# Reading a nanobody interface on a DUF4258 protein

The target is a DUF4258 domain-containing protein from the Patescibacteria group. The site of interest spans part of a helix, several strands and the loops beside them.

Target sequence: MKILTWTKHSKAKMRQHGLSESRVKRVINHPKRVEEGIADKTVALMQPAGTTKHPYEVWVMLQDTAKRRNIVSAWRYPGKTKSGEPLPPEILREFQSAPRF

The binder is a 124-residue nanobody, starting from: QVQLVESGGGLVQPGGSLRLSCAASGFDFEESNINWVRQPPGKGLEWVSGIIPRVNYETYADSVEGRFTIIRDNDKKMVYLQMTSLKTEDTAVYYCAREVDFDGDSPTPKFEVEGQGTQVTVSS

Computed backbone of the complex, before any changes:
């Protein structure tokens, strides 16, 4: 069992994007899409959001250590991504900017 | 043609253990999110745990975190729920279900319950 922890980076991103801890936990528990991150034991999780006419996605990055599940970033992406296609540069920059353990 | 058949329930004392099984057929098991949901007596469905295909990513409701473990076996097309440290509040009919797509800002994913479930009763 791992303790859920929030990094300074993730809290800053959540404030920037208006994301509550509860909203982030919903993505963690019910992701529609999961991508492997750059760093070891890192995943990026996505849940679609918004409306058909004004879609966006909520993304959350986690990195597990032996005792902790670290929420290392979270953001809103304005638009829709497709599985199997290259991720937009905006999302790739988020992957690269998250802290690593 | 889609089938999810639950088994392994029973009567146990508080603190006991059970392992539930879910046998799947008739759909692309290896590409499906599979979840355990439960219905306590007189209540609606409650999500318990989920597992994502191709990536070892497991999720748990706060109420079962640390006590339950979800396991997927793609070769046998089986999902299991290993339950330990059972409490009386874990008493419910347990179902395995596929996660279906949802649209918009819906707060929870929708689940298709296909089987009859398996009863777990935790009582002294």
């Amino acid at each position: 069992m791992k303790i859920l922890t929030w990094t300074k980076h993730s809290k800053a991103k959540m404030r920037q994007h208006g994301l509550s801890e509860s909203r982030v936990k919903r993505v963690i528990n019910h992701p529609k899409r999961v991508e492997e991150g750059i760093a070891d034991k890192t995943v990026a999780l996505m849940q679609p959001a918004g409306t058909t006419k004004h879609p966006y996605e909520v993304w959350v990055m986690l990195q597990d250590t032996a005792k902790r599940r670290n929420i290392v970033s979270a953001w809103r992406y304005p638009g829709k991504t497709k599985s199997g296609e290259p991720l937009p540069p905006e999302i790739l920059r988020e992957f690269q900017s998250a802290p690593r353990f | 043609q889609v089938q999810l058949v639950e088994s392994g329930g029973g009567l146990v004392q508080p603190g006991g253990s059970l392992r539930l099984s879910c046998a799947a057929s008739g759909f692309d098991f290896e590409e499906s999110n599979i979840n355990w949901v439960r219905q306590p007596p007189g209540k609606g469905l409650e999500w318990v745990s989920g597992i994502i295909p191709r990536v070892n990513y497991e999720t748990y409701a706060d109420s079962v975190e640390g006590r339950f473990t979800i396991i997927r076996d793609n070769d046998k097309k089986m999902v299991y729920l290993q339950m330990t440290s059972l409490k009386t509040e874990d008493t419910a009919v347990y179902y395995c279900a596929r996660e279906v797509d949802f649209d918009g800002d819906s707060p929870t994913p929708k689940f298709e319950v296909e089987g009859q479930g398996t009863q777990v009763t935790v009582s002294s």

All structures and outcomes here are computed, and none has been checked by experiment. Each step makes one replacement in the incumbent, the best design so far, and is judged against it. Residues are numbered sequentially along each chain, not by an antibody scheme.

## Around the binder's second and third loops

Step 1 changes Thr59 to Tyr, just past the second binding loop, CDR2. The starting design cannot be placed reliably on the target, so its contacts are unknown. How would this variant fare against it?

Prediction: Likely worse. The placement stays uncertain, leaving no contacts to explain why the larger side chain loses.

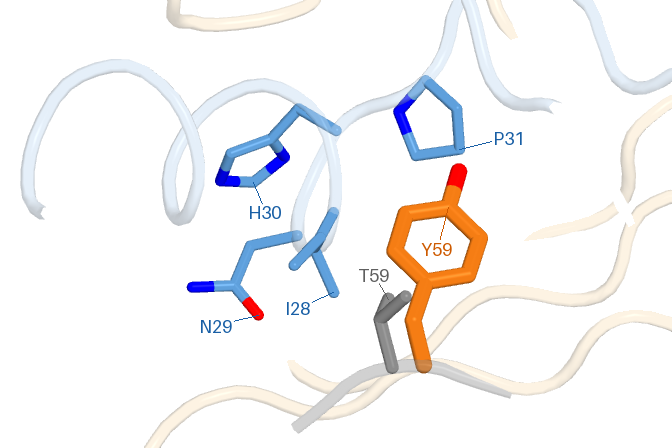
Thr59 to Tyr, with the old side chain gray, the new one orange, and target residues Ile28 through Pro31 blue. Only one of the repeated predictions is pictured each time, with dashes for its possible hydrogen bonds; only those that persist from model to model count as bonds in the text.

Step 2 changes Tyr57 to Ser in CDR2, again with no known contacts. Would predicted binding get stronger?

Prediction: No, it would weaken. Losing the aromatic ring may remove useful surface, but neither model is dependable enough to show it.

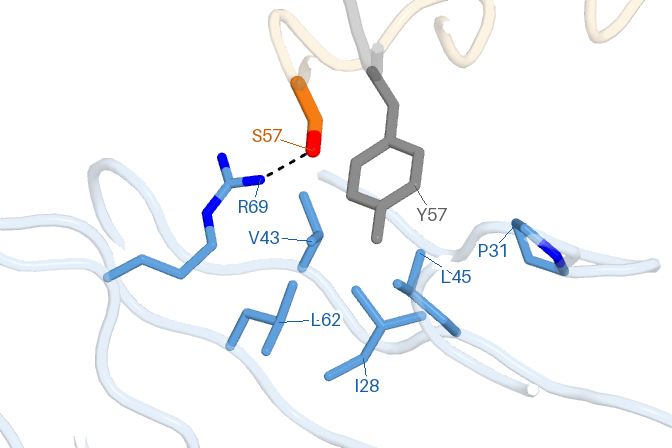
Tyr57 to Ser, with target Ile28, Pro31, Leu45 and Arg69.

Step 3 moves to an aspartate in the third loop, CDR3, whose partners are also unknown. Is modelled binding better after changing Asp105 to Ser?

Prediction: It is about the same, and the incumbent stays. Removing the negative charge does not settle the pose.

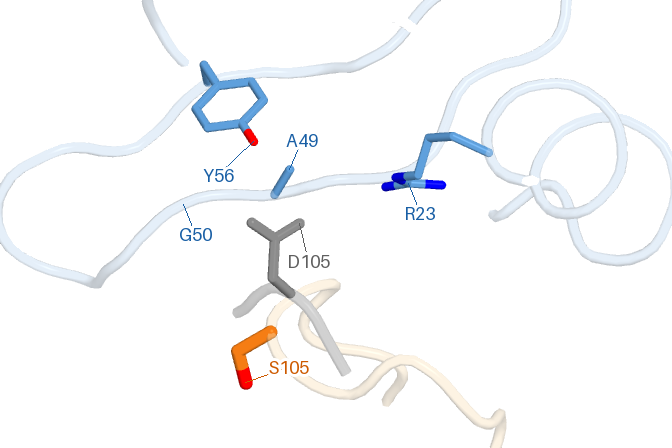
Asp105 to Ser, with target Arg23, Ala49, Gly50 and Tyr56.

Step 4 changes Tyr57 to Gly, removing a side chain whose contacts remain undefined. Could that boost predicted affinity?

Prediction: No, it likely reduces it. Glycine offers less surface and more flexibility, though without a trustworthy pose neither can be blamed.

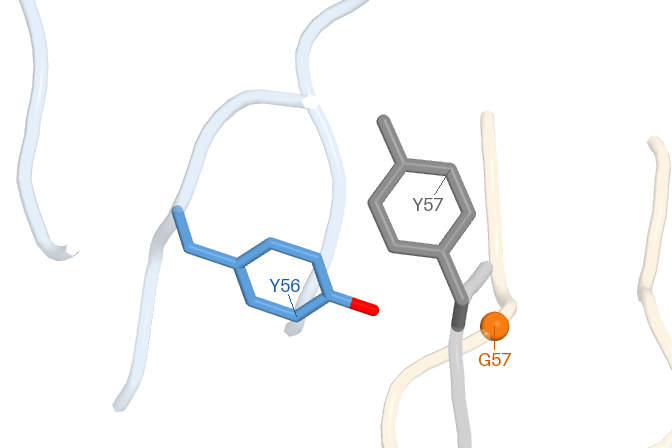
Tyr57 to Gly near target Tyr56, with the old binder laid onto the new pose.

Step 5 changes Asp105 to Ile, still with no contacts to go on. How would a branched, hydrophobic side chain compare with the incumbent's?

Prediction: Likely on par, so aspartate stays. The pose is still unresolved, but two neutral results suggest this side chain matters little in the starting design.

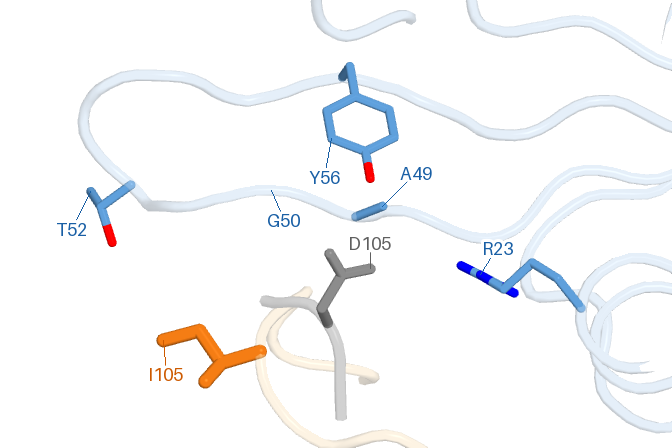
Asp105 to Ile, with target Arg23, Gly50, Thr52 and Tyr56.

Step 6 changes Arg54 to Lys in CDR2, where arginine has no established partner. Would keeping the charge in a different shape strengthen predicted binding?

Prediction: Yes, and this becomes the incumbent. The binder now has a credible pose, with Lys54 forming a salt bridge to target Glu35. Since both side chains are positive, lysine's smaller tip may simply fit better.

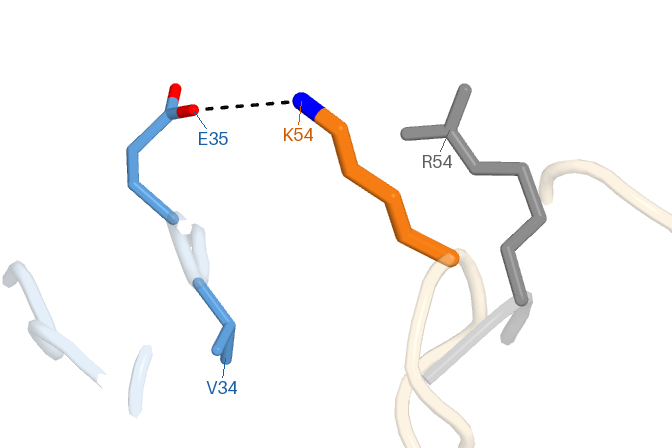
Arg54 to Lys, with target Val34 and Glu35.

## CDR3 beside the target's helix and strand

Step 7 changes Gly104 to Thr. The glycine only grazes target Pro48. Is computed binding better with a side chain here?

Prediction: No, it is worse. The binder loses its reliable placement, perhaps because threonine's branched side chain restricts the loop's shape.

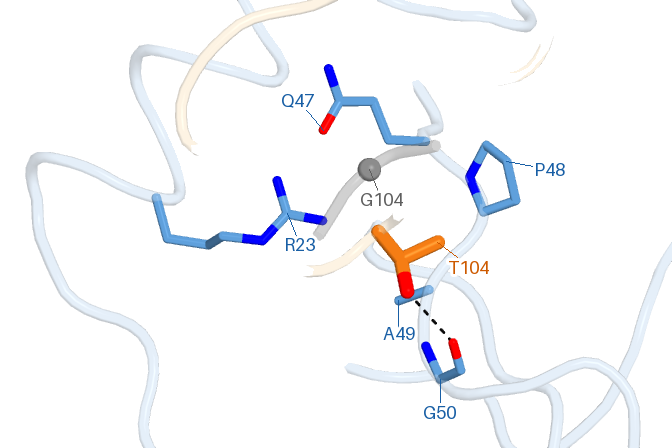
Gly104 to Thr, with target Arg23 and Gln47 through Gly50.

Step 8 changes Pro107 to Gly. The proline makes only faint contact with Arg26 on the target's helix. Could the replacement boost predicted affinity?

Prediction: Yes, by a large margin. The new incumbent carries both Lys54 and Gly107. The Gly107 backbone hydrogen-bonds to target Gln47, and the binder's Asp105 gains a backbone hydrogen bond to target Arg23. Proline restricts the backbone and lacks an amide hydrogen, so glycine probably frees the loop to present its main chain to these polar groups.

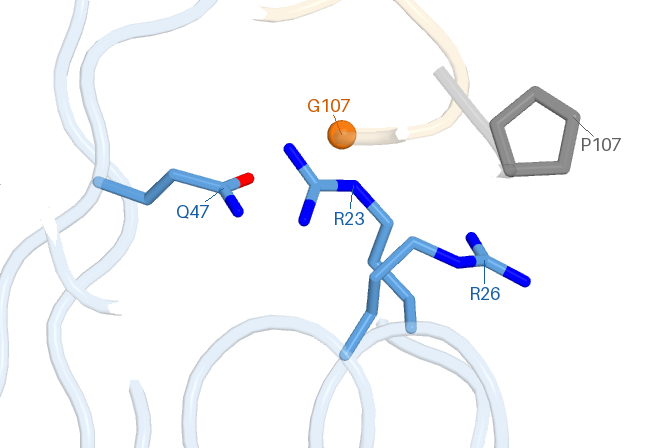
Pro107 to Gly near target Arg23, Arg26 and Gln47, with the old binder laid onto the new pose.

Step 9 changes Gly104 to Ser. In this incumbent, the glycine shares a backbone-to-backbone hydrogen bond with target Gly50. How would serine fare?

Prediction: Likely worse. Ser104 rests against target Ala49 without that bond. The binder's Glu99 gains a salt bridge to target Lys32, but its Asn33, Tyr57 and Phe102 lose contacts with target Pro31, Val34 and His30, respectively. Even a small side chain here seems to shift the wider interface.

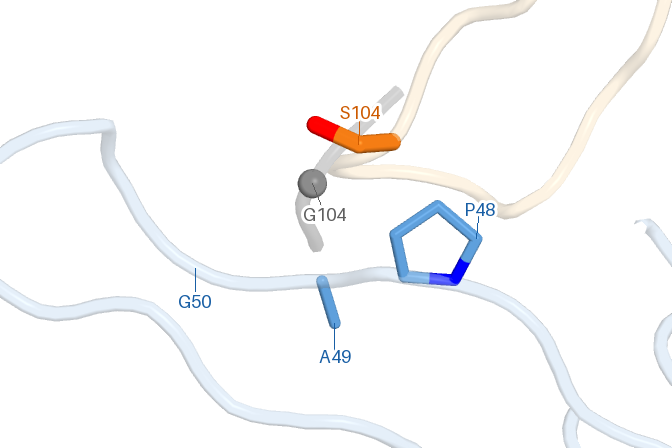
Gly104 to Ser, with target Pro48, Ala49 and Gly50.

## Across the three binding loops

Step 10 changes Val55 to Gly in CDR2. The valine lies against Val34 on a target strand. Would modelled binding get stronger?

Prediction: No, it would weaken. Gly55 makes no consistent contact, and the binder's Ile52 loses its packing against target Pro31. Valine probably helps hold a small hydrophobic cluster together.

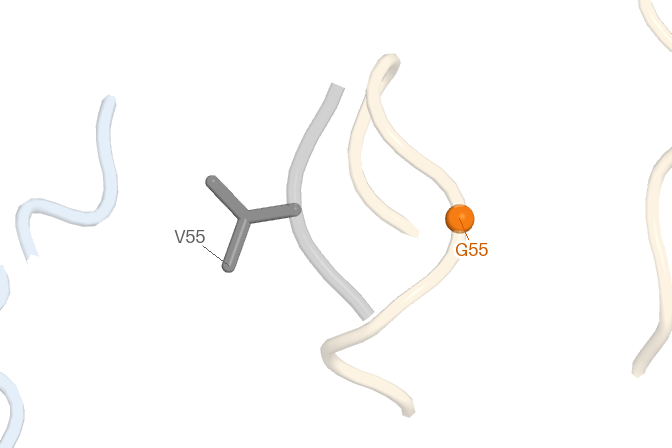
Val55 to Gly, with the old binder laid onto the new pose and no target residue close enough to draw.

Step 11 changes Gly107 to Gln, at the position whose backbone bonds to target Gln47. Is predicted binding better with a long polar side chain?

Prediction: No, it is far worse. Gln107 hydrogen-bonds to target Arg23 and Arg26 and leans on the former. However, the bond to target Gln47 goes, as do backbone bonds from binder Gly104, Asp105 and Ser106 to target Gly50, Arg23 and Arg26. The side chain apparently makes its contacts at the expense of the whole loop's fit.

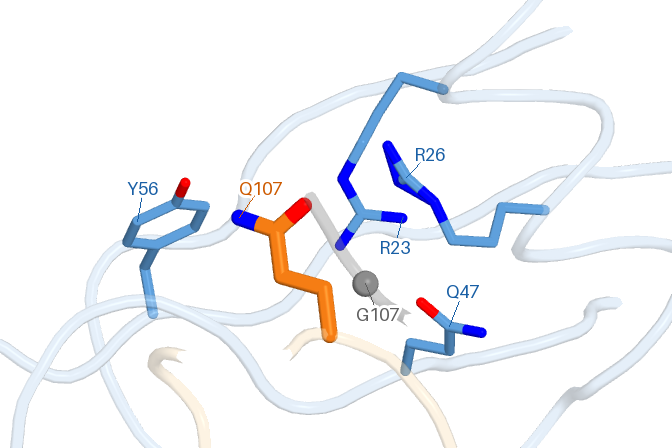
Gly107 to Gln, with target Arg23, Arg26, Gln47 and Tyr56.

Step 12 changes Asn33 to Met in the first loop, CDR1. The asparagine hydrogen-bonds to the backbone of target Pro31 and Lys32. Could methionine raise the expected affinity?

Prediction: No, it likely lowers it. Met33 packs against target Pro31 but makes neither bond. Binder Tyr57 loses target Val34, while binder Glu58 gains a backbone bond to target Arg69. This exposed stretch of target backbone seems better served by a polar amide than by a greasy chain.

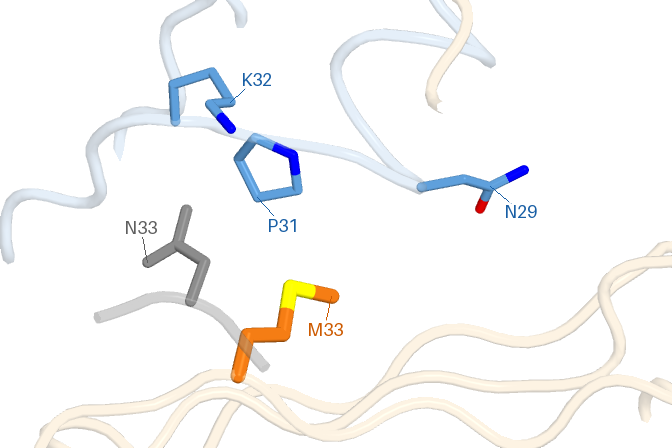
Asn33 to Met, with target Asn29, Pro31 and Lys32.

## The target's strands and their borders

Step 13 changes Tyr57 to Asn. The tyrosine now has defined contacts on the target: it hydrogen-bonds to the backbone of Ile28 and covers Pro31, Val34 and Leu45. How would asparagine fare against the incumbent?

Prediction: Likely far worse. Asn57 trades all of these for a hydrogen bond to target Arg69. Binder Ile52 loses target Val34, and binder Thr59 loses its bond to target Asn29. New packing elsewhere, on target Met1, His30 and Val43, apparently cannot make up for uncovering the hydrophobic patch.

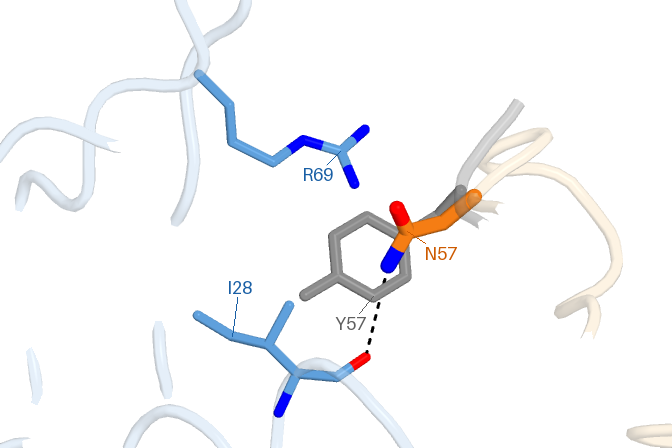
Tyr57 to Asn near target Ile28 and Arg69, with the old binder laid onto the new pose.

Step 14 changes Tyr57 to Ile, putting a purely hydrophobic residue where the ring meets that patch. Would predicted binding get stronger?

Prediction: No, it would weaken, though less than with asparagine. Ile57 settles on target Val43 instead, and binder Ile52 and Thr59 suffer the same losses, despite gains elsewhere with target His30, Val43 and Arg69. Hydrophobicity probably suits the patch, but isoleucine lacks tyrosine's reach and hydroxyl.

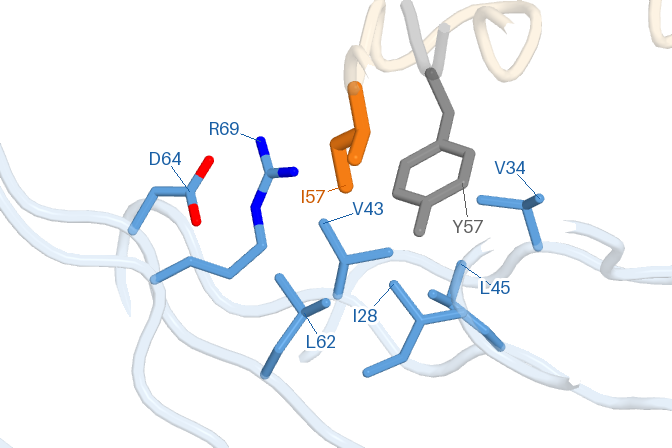
Tyr57 to Ile, with target Ile28, Val34, Val43 and Leu45.

Step 15 changes Gly104 to Asn, where the binder's backbone pairs with that of target Gly50. Is modelled binding better afterwards?

Prediction: No, it is far worse. Asn104 presses on target Pro48 and Ala49, and the backbone bond disappears. Binder Asn33, Tyr57 and Phe102 lose the same contacts as with serine. Salt bridges form from binder Asp62 and Glu99 to target Lys25 and Lys32, but seem a poor exchange for the close fit of glycine.

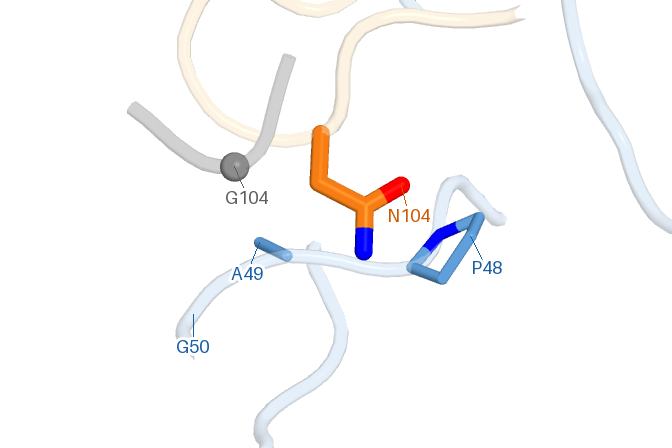
Gly104 to Asn, with target Pro48, Ala49 and Gly50.

Step 16 repeats Gly104 to Thr, now in an incumbent that has Gly107 and the backbone bond to target Gly50. Could it boost predicted affinity in this setting?

Prediction: No, it likely reduces it again. Thr104 contacts target Pro48 and Ala49 and does hydrogen-bond to the target's Gly50 backbone. The same salt bridges appear as with asparagine, yet binder Asn33, Tyr57 and Glu65 lose contacts with target Pro31, Val34 and Met1. The cost of a side chain here probably lies partly in how it repositions the rest of the binder.

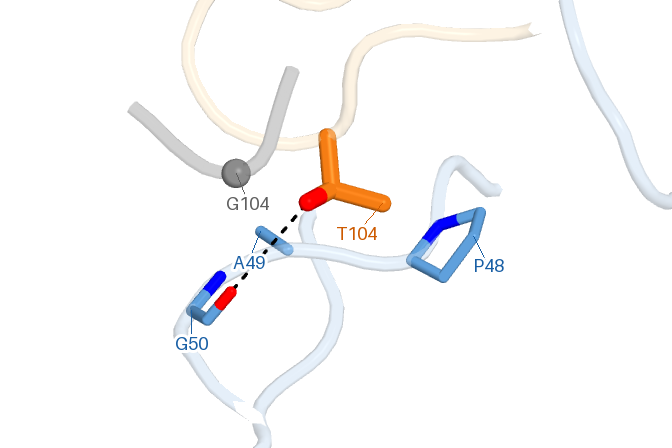
Gly104 to Thr, with target Pro48, Ala49 and Gly50.

Step 17 changes Gly107 to Glu. The glycine bonds through its backbone to target Gln47, close to the arginines of the target's helix. How would a negative charge fare here?

Prediction: Likely far worse. Glu107 touches and hydrogen-bonds to target Ser22, forming no salt bridge. Meanwhile, binder Phe102 loses its packing against target Lys32, Gln47 and Pro48. As with glutamine, the added side chain seems to displace CDR3, and nearby opposite charges do not rescue it.

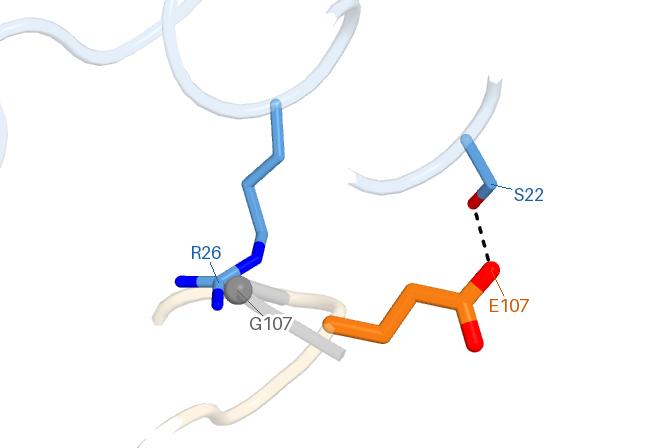
Gly107 to Glu near target Ser22 and Arg26, with the old binder laid onto the new pose.

Step 18 changes Tyr57 to His, swapping the ring that bonds to target Ile28 and covers target Pro31, Val34 and Leu45 for a different aromatic one. Would computed binding get stronger?

Prediction: No, it would weaken greatly. On the target, His57 keeps the Ile28 bond and Leu45 contact and adds a bond to Arg69, but no longer covers Pro31 or Val34. Binder Glu58 and Glu99 also gain contacts. The smaller, more polar ring probably matches the patch poorly, so the hydrogen bond alone appears insufficient.

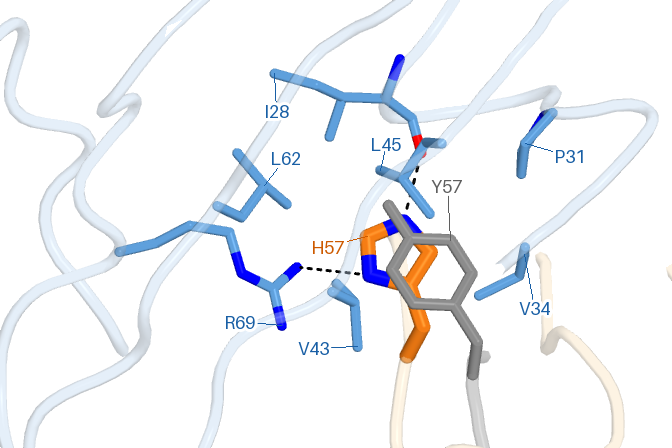
Tyr57 to His, with target Ile28, Pro31, Val34, Leu45 and Arg69.

## What this target wants from a binder

The best design in the series comes from step 8 and combines Arg54 to Lys with Pro107 to Gly. It ranks far above the start, and its interface is predicted with moderate confidence.

Final sequence: QVQLVESGGGLVQPGGSLRLSCAASGFDFEESNINWVRQPPGKGLEWVSGIIPKVNYETYADSVEGRFTIIRDNDKKMVYLQMTSLKTEDTAVYYCAREVDFDGDSGTPKFEVEGQGTQVTVSS

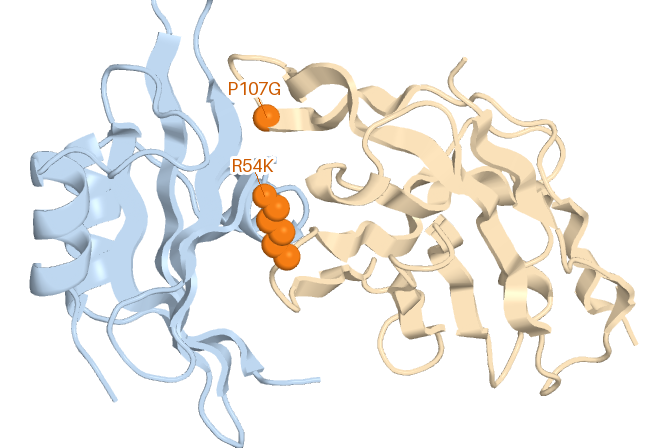
The whole final complex, with the target pale blue, the binder pale orange, and the replacements Arg54 to Lys and Pro107 to Gly marked by orange spheres.

The predictions favor a CDR3 that meets the target with its backbone. Binder residues 104 through 107 hydrogen-bond to target Gly50, Arg23, Arg26 and Gln47, in that order, and glycine beats every alternative tried at 104 and 107. Position 105 appears more tolerant, though it is varied only in the starting design.

On the hydrophobic patch formed by target Pro31, Val34 and Leu45, they favor the binder's Tyr57, which combines a broad ring with a hydrogen-bonding tip, supported by Val55 and Ile52. Nearby, the binder does better with polar Asn33 than methionine against the target's backbone. Comparisons with the starting design also favor Thr59 over tyrosine and Lys54 over arginine, although the lysine's salt bridge is not among the final contacts.

Other binder residues contribute without being tested: Phe102 lies against target His30, Lys32, Gln47 and Pro48, Trp47 against target Asn29 and His30, Pro109 against target His30, and Glu65 against target Met1.

The predictions argue against adding side chains at binder positions 104 and 107, shrinking those at 55 and 57, or removing the hydrogen-bonding group at 33. A new salt bridge or hydrogen bond should always be weighed against the backbone bonds and hydrophobic packing lost along with it.